Side-chain edits in a nanobody against a Salinisphaera DUF2188 protein

The starting design was a 125-residue nanobody, modelled with all three of its CDR loops against a DUF2188 domain-containing protein from Salinisphaera. The structures and binding outcomes described here are computer predictions, not measurements.

Target sequence: MSPAEFPEPEVAFWVHETHRLASGGSLTTFAAGPFDQPEEAKQARQQLHAAEPGRNLHCAEHRIYE

Starting nanobody: QVQLVESGGGSVQAGGSLRLSCAASGQTRGISILGWFRQAPGKEREGVAALITPGGQTYYADSVKGRFTVSLDNAKNTVYLQMNSLKPEDTALYYCAAGRRFIGPPLDEGNYDYWGQGTQVTVSA

The predicted pose of the binder on its target:
Amino acid sequence: MSPAEFPEPEVAFWVHETHRLASGGSLTTFAAGPFDQPEEAKQARQQLHAAEPGRNLHCAEHRIYE
Amino acid sequence: QVQLVESGGGSVQAGGSLRLSCAASGQTRGISILGWFRQAPGKEREGVAALITPGGQTYYADSVKGRFTVSLDNAKNTVYLQMNSLKPEDTALYYCAAGRRFIGPPLDEGNYDYWGQGTQVTVSA
């Protein structure tokens, strides 16, 4: 059966970190994840921020389908 | 359930090289972090190298940076640790580990759900 009437494909949520480079560019890396719900990623971001407030962390949505 | 099997350990003279392999099998979909750990007799197990499967980011302990390289062959579900310029202090039982999610430092054991049996690396002067 096609799931045409069902929800969109699954997504995952990650916490990303942006690193400022000496050259003026940036590099983005994964800092935590994957999570099933955006609230989990937000809580993980808060936890990481509390441990190291200087980190440039943000939540992002990623499509899970393999 | 994921099975991890290490191989490639052995004895080598200081300055030499070894390549460890870790074959992953079972329910490997959803593994997001792969790591190598080591434990010398009488010491705590320590993180050596890690790879985040999305994007391929790598992390290394300071003691191995520039000498060790972790990599992944997705087609074979096999992670490698290339160890160059080996020193006697690298002597340890090396474990492959895998986790489905991680929070915090990639070399923290707490991020890993599955562990191999270990392969011995011995480096003689």
């Amino acid at each position: 059966m096609s799931p045409a009437e069902f929800p969109e494909p699954e997504v995952a949520f990650w916490v990303h970190e942006t690193h400022r480079l000496a050259s003026g560019g940036s590099l983005t890396t994964f800092a935590a994840g994957p999570f099933d719900q955006p609230e989990e990623a937000k809580q993980a971001r808060q936890q990481l921020h509390a441990a190291e407030p200087g980190r440039n962390l943000h939540c992002a949505e990623h499509r899970i389908y393999e | 359930q994921v099975q991890l099997v290490e191989s490639g350990g052995g004895s080598v003279q200081a300055g030499g090289s070894l390549r460890l392999s870790c074959a992953a099998s079972g329910q490997t979909r959803g593994i997001s972090i792969l790591g190598w750990f080591r434990q010398a007799p009488g010491k705590e197990r320590e993180g050596v190298a890690a790879l985040i499967t999305p994007g391929g980011q790598t992390y290394y302990a300071d003691s191995v940076k520039g000498r060790f390289t972790v990599s992944l062959d997705n087609a074979k579900n096999t992670v490698y640790l290339q160890m160059n310029s080996l020193k006697p202090e690298d002597t340890a039982l090396y474990y492959c580990a895998a986790g489905r999610r991680f929070i915090g430092p990639p070399l923290d054991e707490g991020n890993y759900d599955y562990w191999g049996q270990g392969t011995q690396v011995t480096v003689s002067a």

Numbering is sequential along each chain and follows no antibody scheme. In CDR3, F102 lay against target W14, F30, A31 and A32 and made a backbone hydrogen bond with target G33. Beside it, I103 rested on target A32 and F35, while R101 lay on target F35, hydrogen-bonded to the backbone of target P34 and formed a salt bridge with target E40. From CDR2, I52 met target F30, P54 met target W14 and F30, and Q57 met target T29. From CDR1, S32 touched target W14 and R29 paired with target E66. All edits were made in the nanobody, and each variant was built from, and compared with, the best design so far.

1. I52H+Y59M was computed to be strongly unfavorable. In CDR2, I52 had rested on target F30, and Y59 had only grazed target T29 and F30. The variant could not be placed reliably. A polar histidine may be a poor substitute for isoleucine against an aromatic ring, though the methionine could also have contributed.

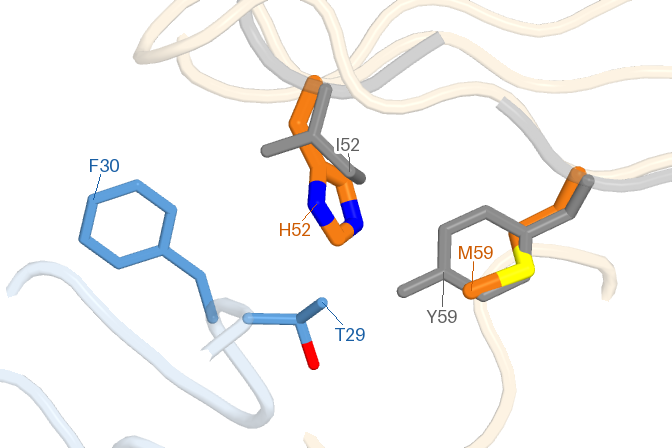
I52H+Y59M near target T29 and F30, with old side chains in gray, new ones in orange and target residues in blue. Throughout, dashed lines are the polar contacts of just the one model drawn; the text goes by what most predictions agree on, which may be fewer bonds.

2. With R101H+F102W, predicted binding was much weaker. No dependable pose emerged for these CDR3 edits. Histidine is shorter than arginine and mostly uncharged, so it probably could not keep the salt bridge with target E40. Tryptophan may have been too large for the space that F102 filled beside target W14 and F30.

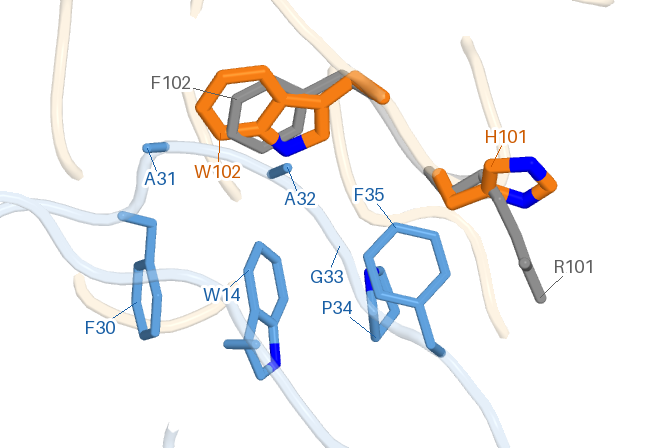
R101H+F102W with target W14 and the stretch from F30 to F35.

3. F102L+G104K was predicted to be very damaging. Leucine kept position 102 hydrophobic but gave up the flat ring that had covered target W14 and F30 to A32. Lysine added a long, charged side chain where G104 had just brushed target A31 and L48. Either could explain why the model found no convincing arrangement.

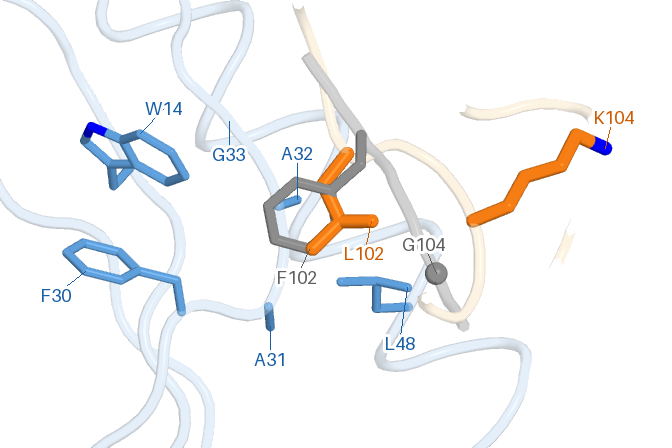
F102L+G104K, laid onto the earlier design's pose, with target W14, F30 to G33 and L48.

4. Predicted binding fell sharply with R101H+F102Y+I103V. The edits removed the arginine that paired with target E40, added a hydroxyl to the ring beside target W14, and shortened the side chain on target A32 and F35. With three adjacent CDR3 contacts altered and the pose uncertain, no single cause could be identified.

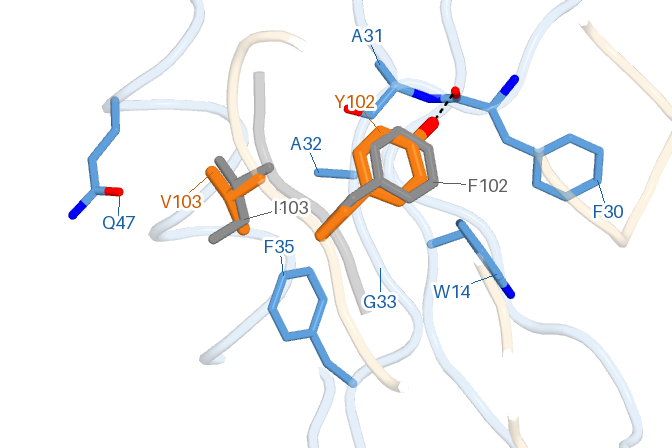
F102Y and I103V with target W14, F30 to G33, F35 and Q47.

5. I52P+F102Y was computed to be highly unfavorable. Both original residues had touched target F30, and their replacements gave no trustworthy complex. Proline may have distorted the start of CDR2, while the tyrosine hydroxyl may have lacked a partner in largely nonpolar surroundings.

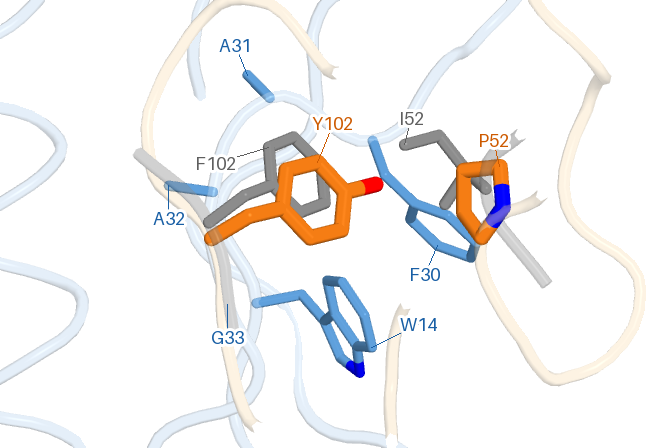
I52P+F102Y with target W14 and F30 to G33.

6. Q57N+F102Y was predicted to be harmful. Asparagine shortened the CDR2 side chain that had reached target T29, and the pose was again unresolved. The loss was smaller than in the earlier tyrosine variants, but its recurrence with different companion edits suggested that position 102 did not readily accept a hydroxyl.

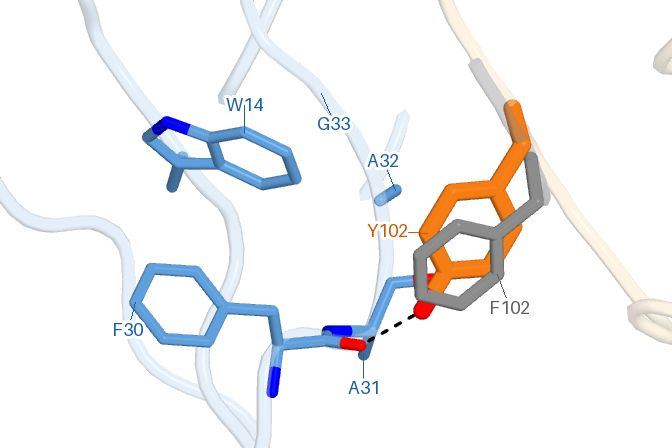
F102Y beside target W14 and F30 to G33.

7. Q57F+R100K+R101N gave stronger predicted binding. Whereas Q57 had met target T29, F57 lay against target F30, a plausible pairing of aromatic rings. N101 covered target G33, P34 and F35 and kept the hydrogen bond to the P34 backbone. The salt bridge with target E40 passed from R101 to K100, at a position that had only skimmed the surface. The nanobody also shifted: its T28 and I31 reached target F6, its S32 moved from target W14 to P34, I52 left target F30, and P54 left target W14. The gain could not be assigned to one edit, and all three were carried forward.

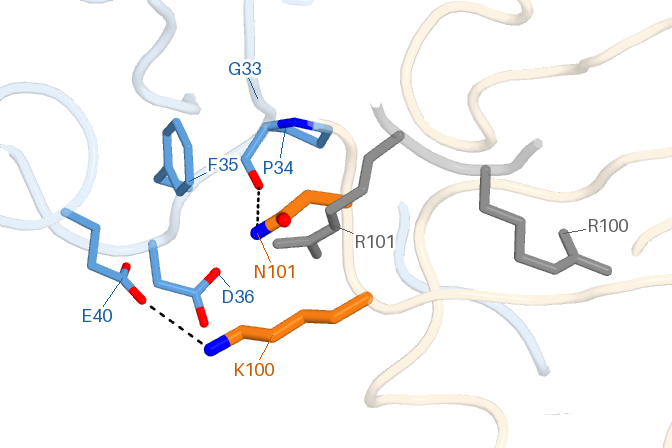
R100K and R101N with target G33 to D36 and E40.

8. L34V+P54E was computed to be unfavorable. In CDR1, L34 had touched target F6, which the shorter valine did not reach. In CDR2, P54 had rested on target P9, P34 and I64, whereas E54 lay on target W14 and F30. As the pose moved, I52 traded target P34 for F30 and I103 gained target F35, but nanobody T28 and I31 lost target F6. The lost CDR1 contacts may have outweighed the new ones.

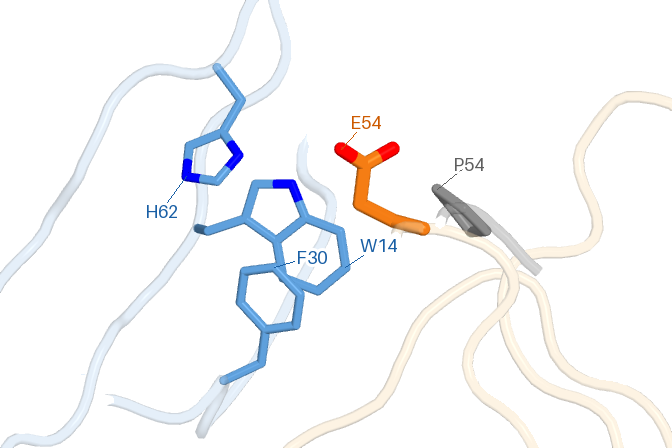
P54E with target W14, F30 and H62, the old binder laid onto the new pose.

9. For S32T+P54Q+G104P, predicted binding was far weaker. Nanobody S32 and P54 had both touched target P34, and G104 had formed a backbone hydrogen bond with target A31. Proline lacks an amide hydrogen and restricts the backbone, so it may have disrupted that pairing. The variant had no reliable pose in which to check this.

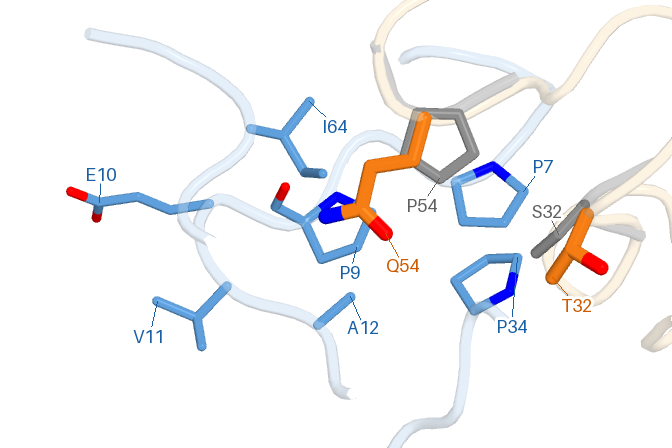
S32T and P54Q, laid onto the earlier design's pose, with target P7, P9 to A12, P34 and I64.

10. S32A+T53K was predicted to be advantageous. Alanine in CDR1 kept the contact with target P34, whose nonpolar ring may suit a methyl group. In CDR2, T53 had touched target F6 and hydrogen-bonded to the backbone of target P7, but K53 found no lasting partner. The pose shifted, and nanobody T28, I31 and L34 also left target F6. These losses did not explain the gain, though they suggested that the target's N-terminal segment was dispensable. Both edits were kept.

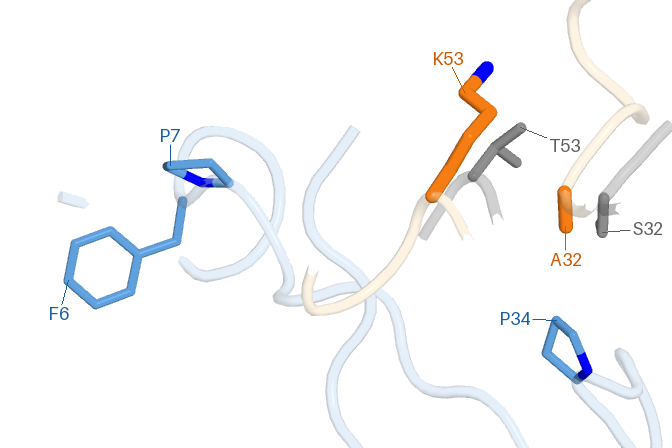
S32A+T53K with target F6, P7 and P34.

11. R29P+N101H was predicted to be tolerated, with essentially no change. Nanobody position 29 had no stable contact before or after, and H101 covered target G33, P34 and F35 as asparagine had. That loop appeared to accept either compact polar side chain. The best design so far was retained.

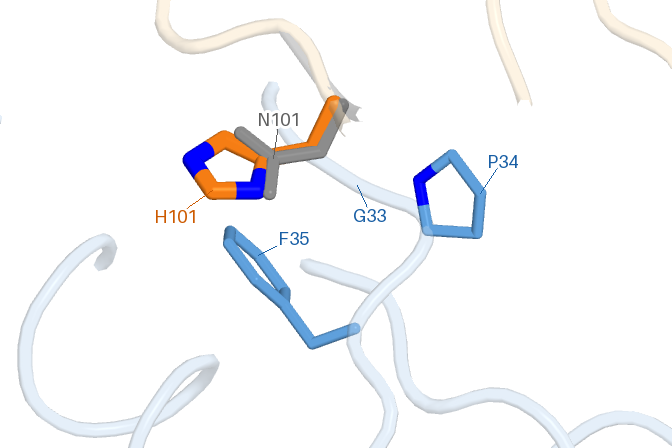
N101H against target G33, P34 and F35.

12. N101H+G104V was computed to be strongly unfavorable. H101 now hydrogen-bonded to the backbone of target P34 in place of the broader contact with the loop. V104 kept the backbone bond with target A31 and added packing against it. Elsewhere, P54 exchanged target I64 for W14, I52 lost target W14, and I103 lost the helix residue A44 of the target. Since histidine had been tolerated in the previous variant, valine was the likelier cause, perhaps because its branched side chain disturbed the seating of CDR3.

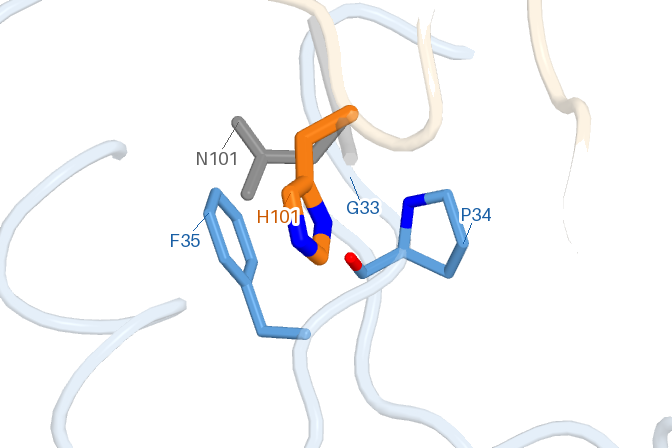
N101H beside the target segment G33 to F35.

13. R29K+K100Y+F102I was predicted to be severely damaging, and no credible complex was obtained. Nanobody R29 had been free of steady contacts and K100 by then only grazed target P34, whereas F102 had spanned target W14 and F30 to G33. Replacing that ring with a branched aliphatic group was the most plausible cause, although it was not isolated.

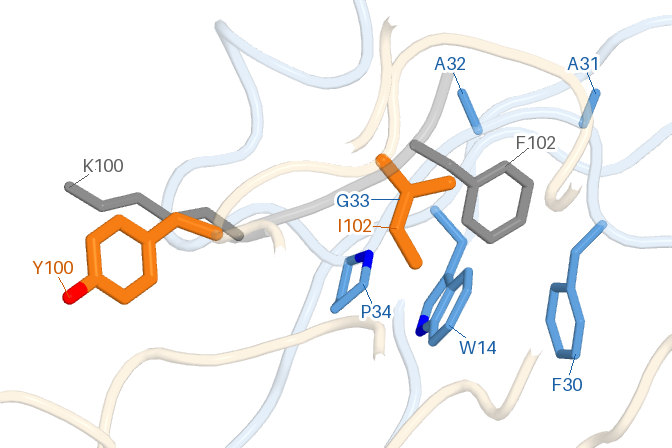
K100Y and F102I, laid onto the earlier design's pose, with target W14 and F30 to P34.

14. Predicted binding was much weaker with P54D+Y59G+F102G. Aspartate put a charge where proline had met target P34 and I64, and the glycines removed one ring that brushed target F30 and another at the center of the interface. Lost packing and looser loops could both account for the absence of a settled pose.

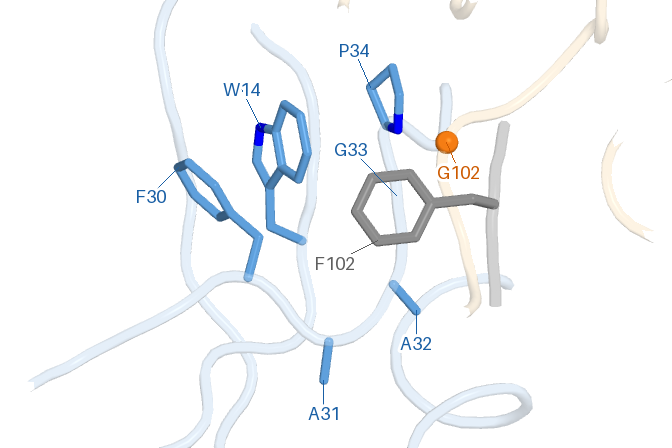
F102G, laid onto the earlier design's pose, with target W14 and F30 to P34.

15. F57L+F102Y was predicted to be very harmful. Both phenylalanines had lain against target F30; one lost its ring and the other gained a hydroxyl. The model could not position this variant with confidence, in keeping with every earlier change at position 102.

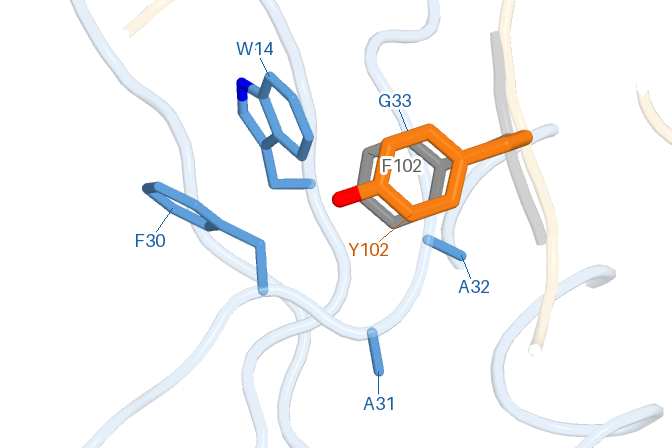
F102Y with target W14 and the strand residues F30 to G33.

16. G30S+P54E was computed to be favorable. Nanobody position 30, in CDR1, had no persistent contact as glycine or serine. Position 54 left target P34 and I64 for W14 and F30, where the methylene groups of glutamate could lie along the rings. P54E had accompanied a loss in variant 8, but there it was paired with L34V and the design still had contacts with target F6 to lose. That context may explain the difference, though the serine could also have mattered. Both edits were carried forward.

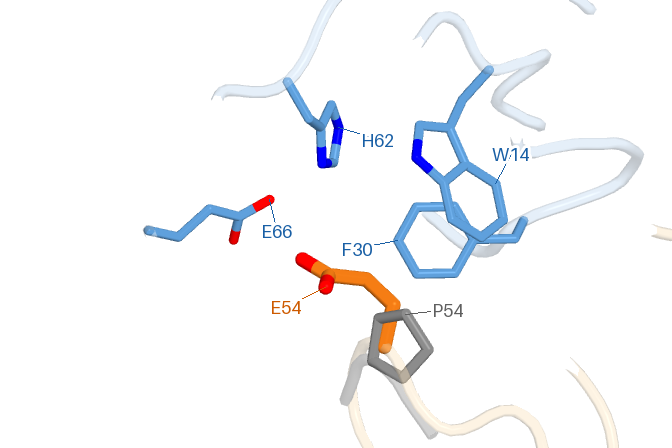
P54E with target W14, F30, H62 and E66, the old binder laid onto the new pose.

17. L34V+D108S was predicted to be harmless, leaving binding about the same. Neither position, in CDR1 and CDR3 respectively, held a steady target contact before or after. Shortening L34 apparently cost little once it no longer touched target F6. The edits were not adopted.

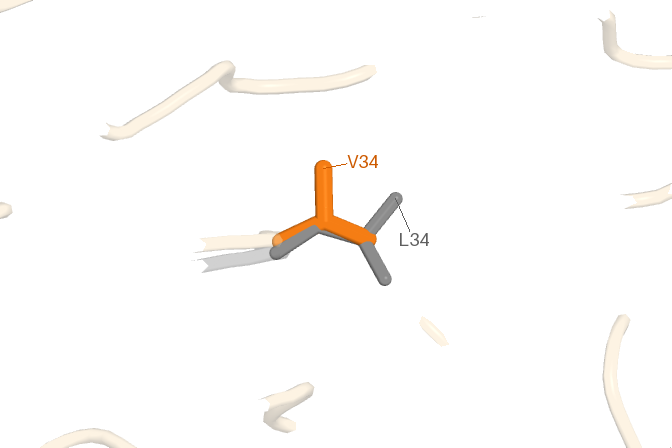
L34V, with no target residue close enough to be drawn.

18. R29Y+F57W led to far weaker predicted binding. Nanobody position 29 remained without a stable partner. W57 kept the contact with target F30 and extended to target L27 and T29, so the wider footprint did not itself explain the loss. As position 29 had accepted proline, a poor fit of the bulkier tryptophan was the more likely reason.

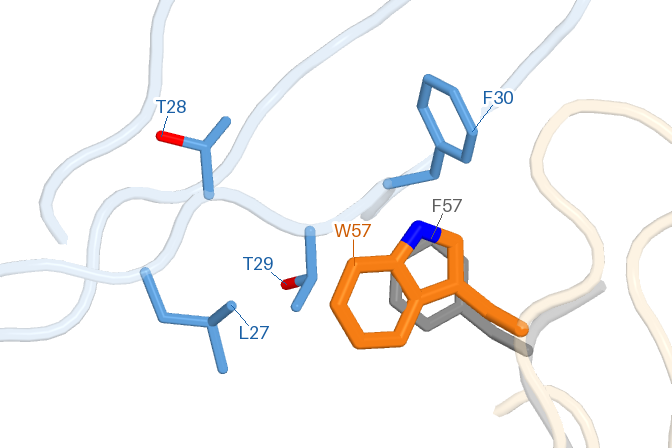
F57W with target L27, T28, T29 and F30.

19. A32S+E54P+K100R, which restored three starting residues, was computed to be unfavorable. Nanobody S32 still touched target P34, and R100 only skimmed target P34 and D36. The clearest change was at position 54, where proline left target W14 and F30 and returned to P34 and I64. This supported a role for glutamate on the aromatic patch without isolating it.

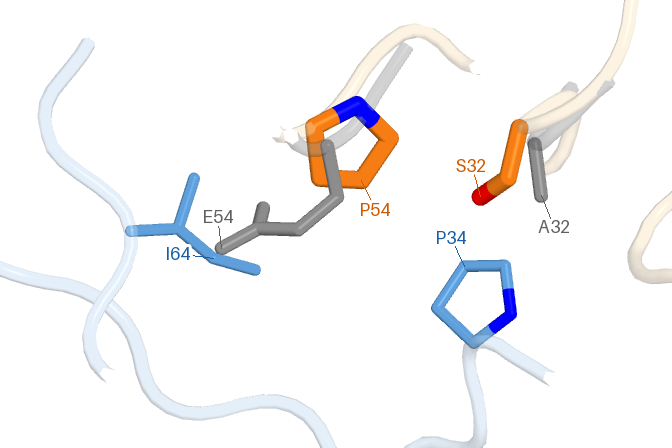
A32S and E54P with target P34 and I64, the old binder laid onto the new pose.

The best design overall was variant 16, which carried G30S+S32A+T53K+P54E+Q57F+R100K+R101N. Its predicted binding was much stronger than that of the starting design, and its interface was modelled with moderate confidence.

Final nanobody: QVQLVESGGGSVQAGGSLRLSCAASGQTRSIAILGWFRQAPGKEREGVAALIKEGGFTYYADSVKGRFTVSLDNAKNTVYLQMNSLKPEDTALYYCAAGKNFIGPPLDEGNYDYWGQGTQVTVSA

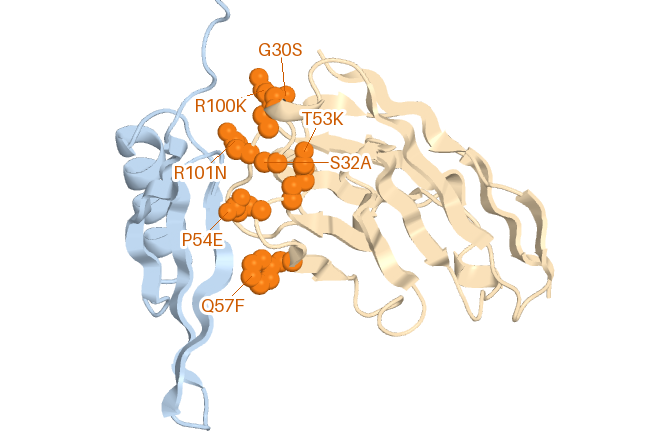
The whole final complex, with the target in pale blue, the binder in pale orange and side chains that differ from the start as orange spheres.

The predictions favored a binder that covered target W14 and the strand from F30 to G33, with CDR3 hydrogen-bonded to the strand's backbone through F102 and G104. Phenylalanine was the preferred residue at 102: every variant with tyrosine, tryptophan, leucine, isoleucine or glycine there fared worse, although each also carried other edits. Glycine was preferred at 104, where lysine, proline and valine all accompanied large losses. Between them, hydrophobic I103 reached target A32 and F35 and the helix residues A44 and L48. Position 101 suited a compact polar residue against target G33 to F35, asparagine or possibly histidine.

Around this core, the predictions favored I52 and E54 on target W14 and F30, phenylalanine rather than leucine or tryptophan at 57 against target F30, and a small residue such as alanine at nanobody position 32 against target P34. Contacts with target F6 and salt bridges with target E40 or E66 were absent from the final interface and appeared unnecessary. The changes to avoid were those that altered the ring at 102, added a side chain at 104, or introduced histidine, proline or extra bulk at the CDR2 positions 52 and 57 facing target F30.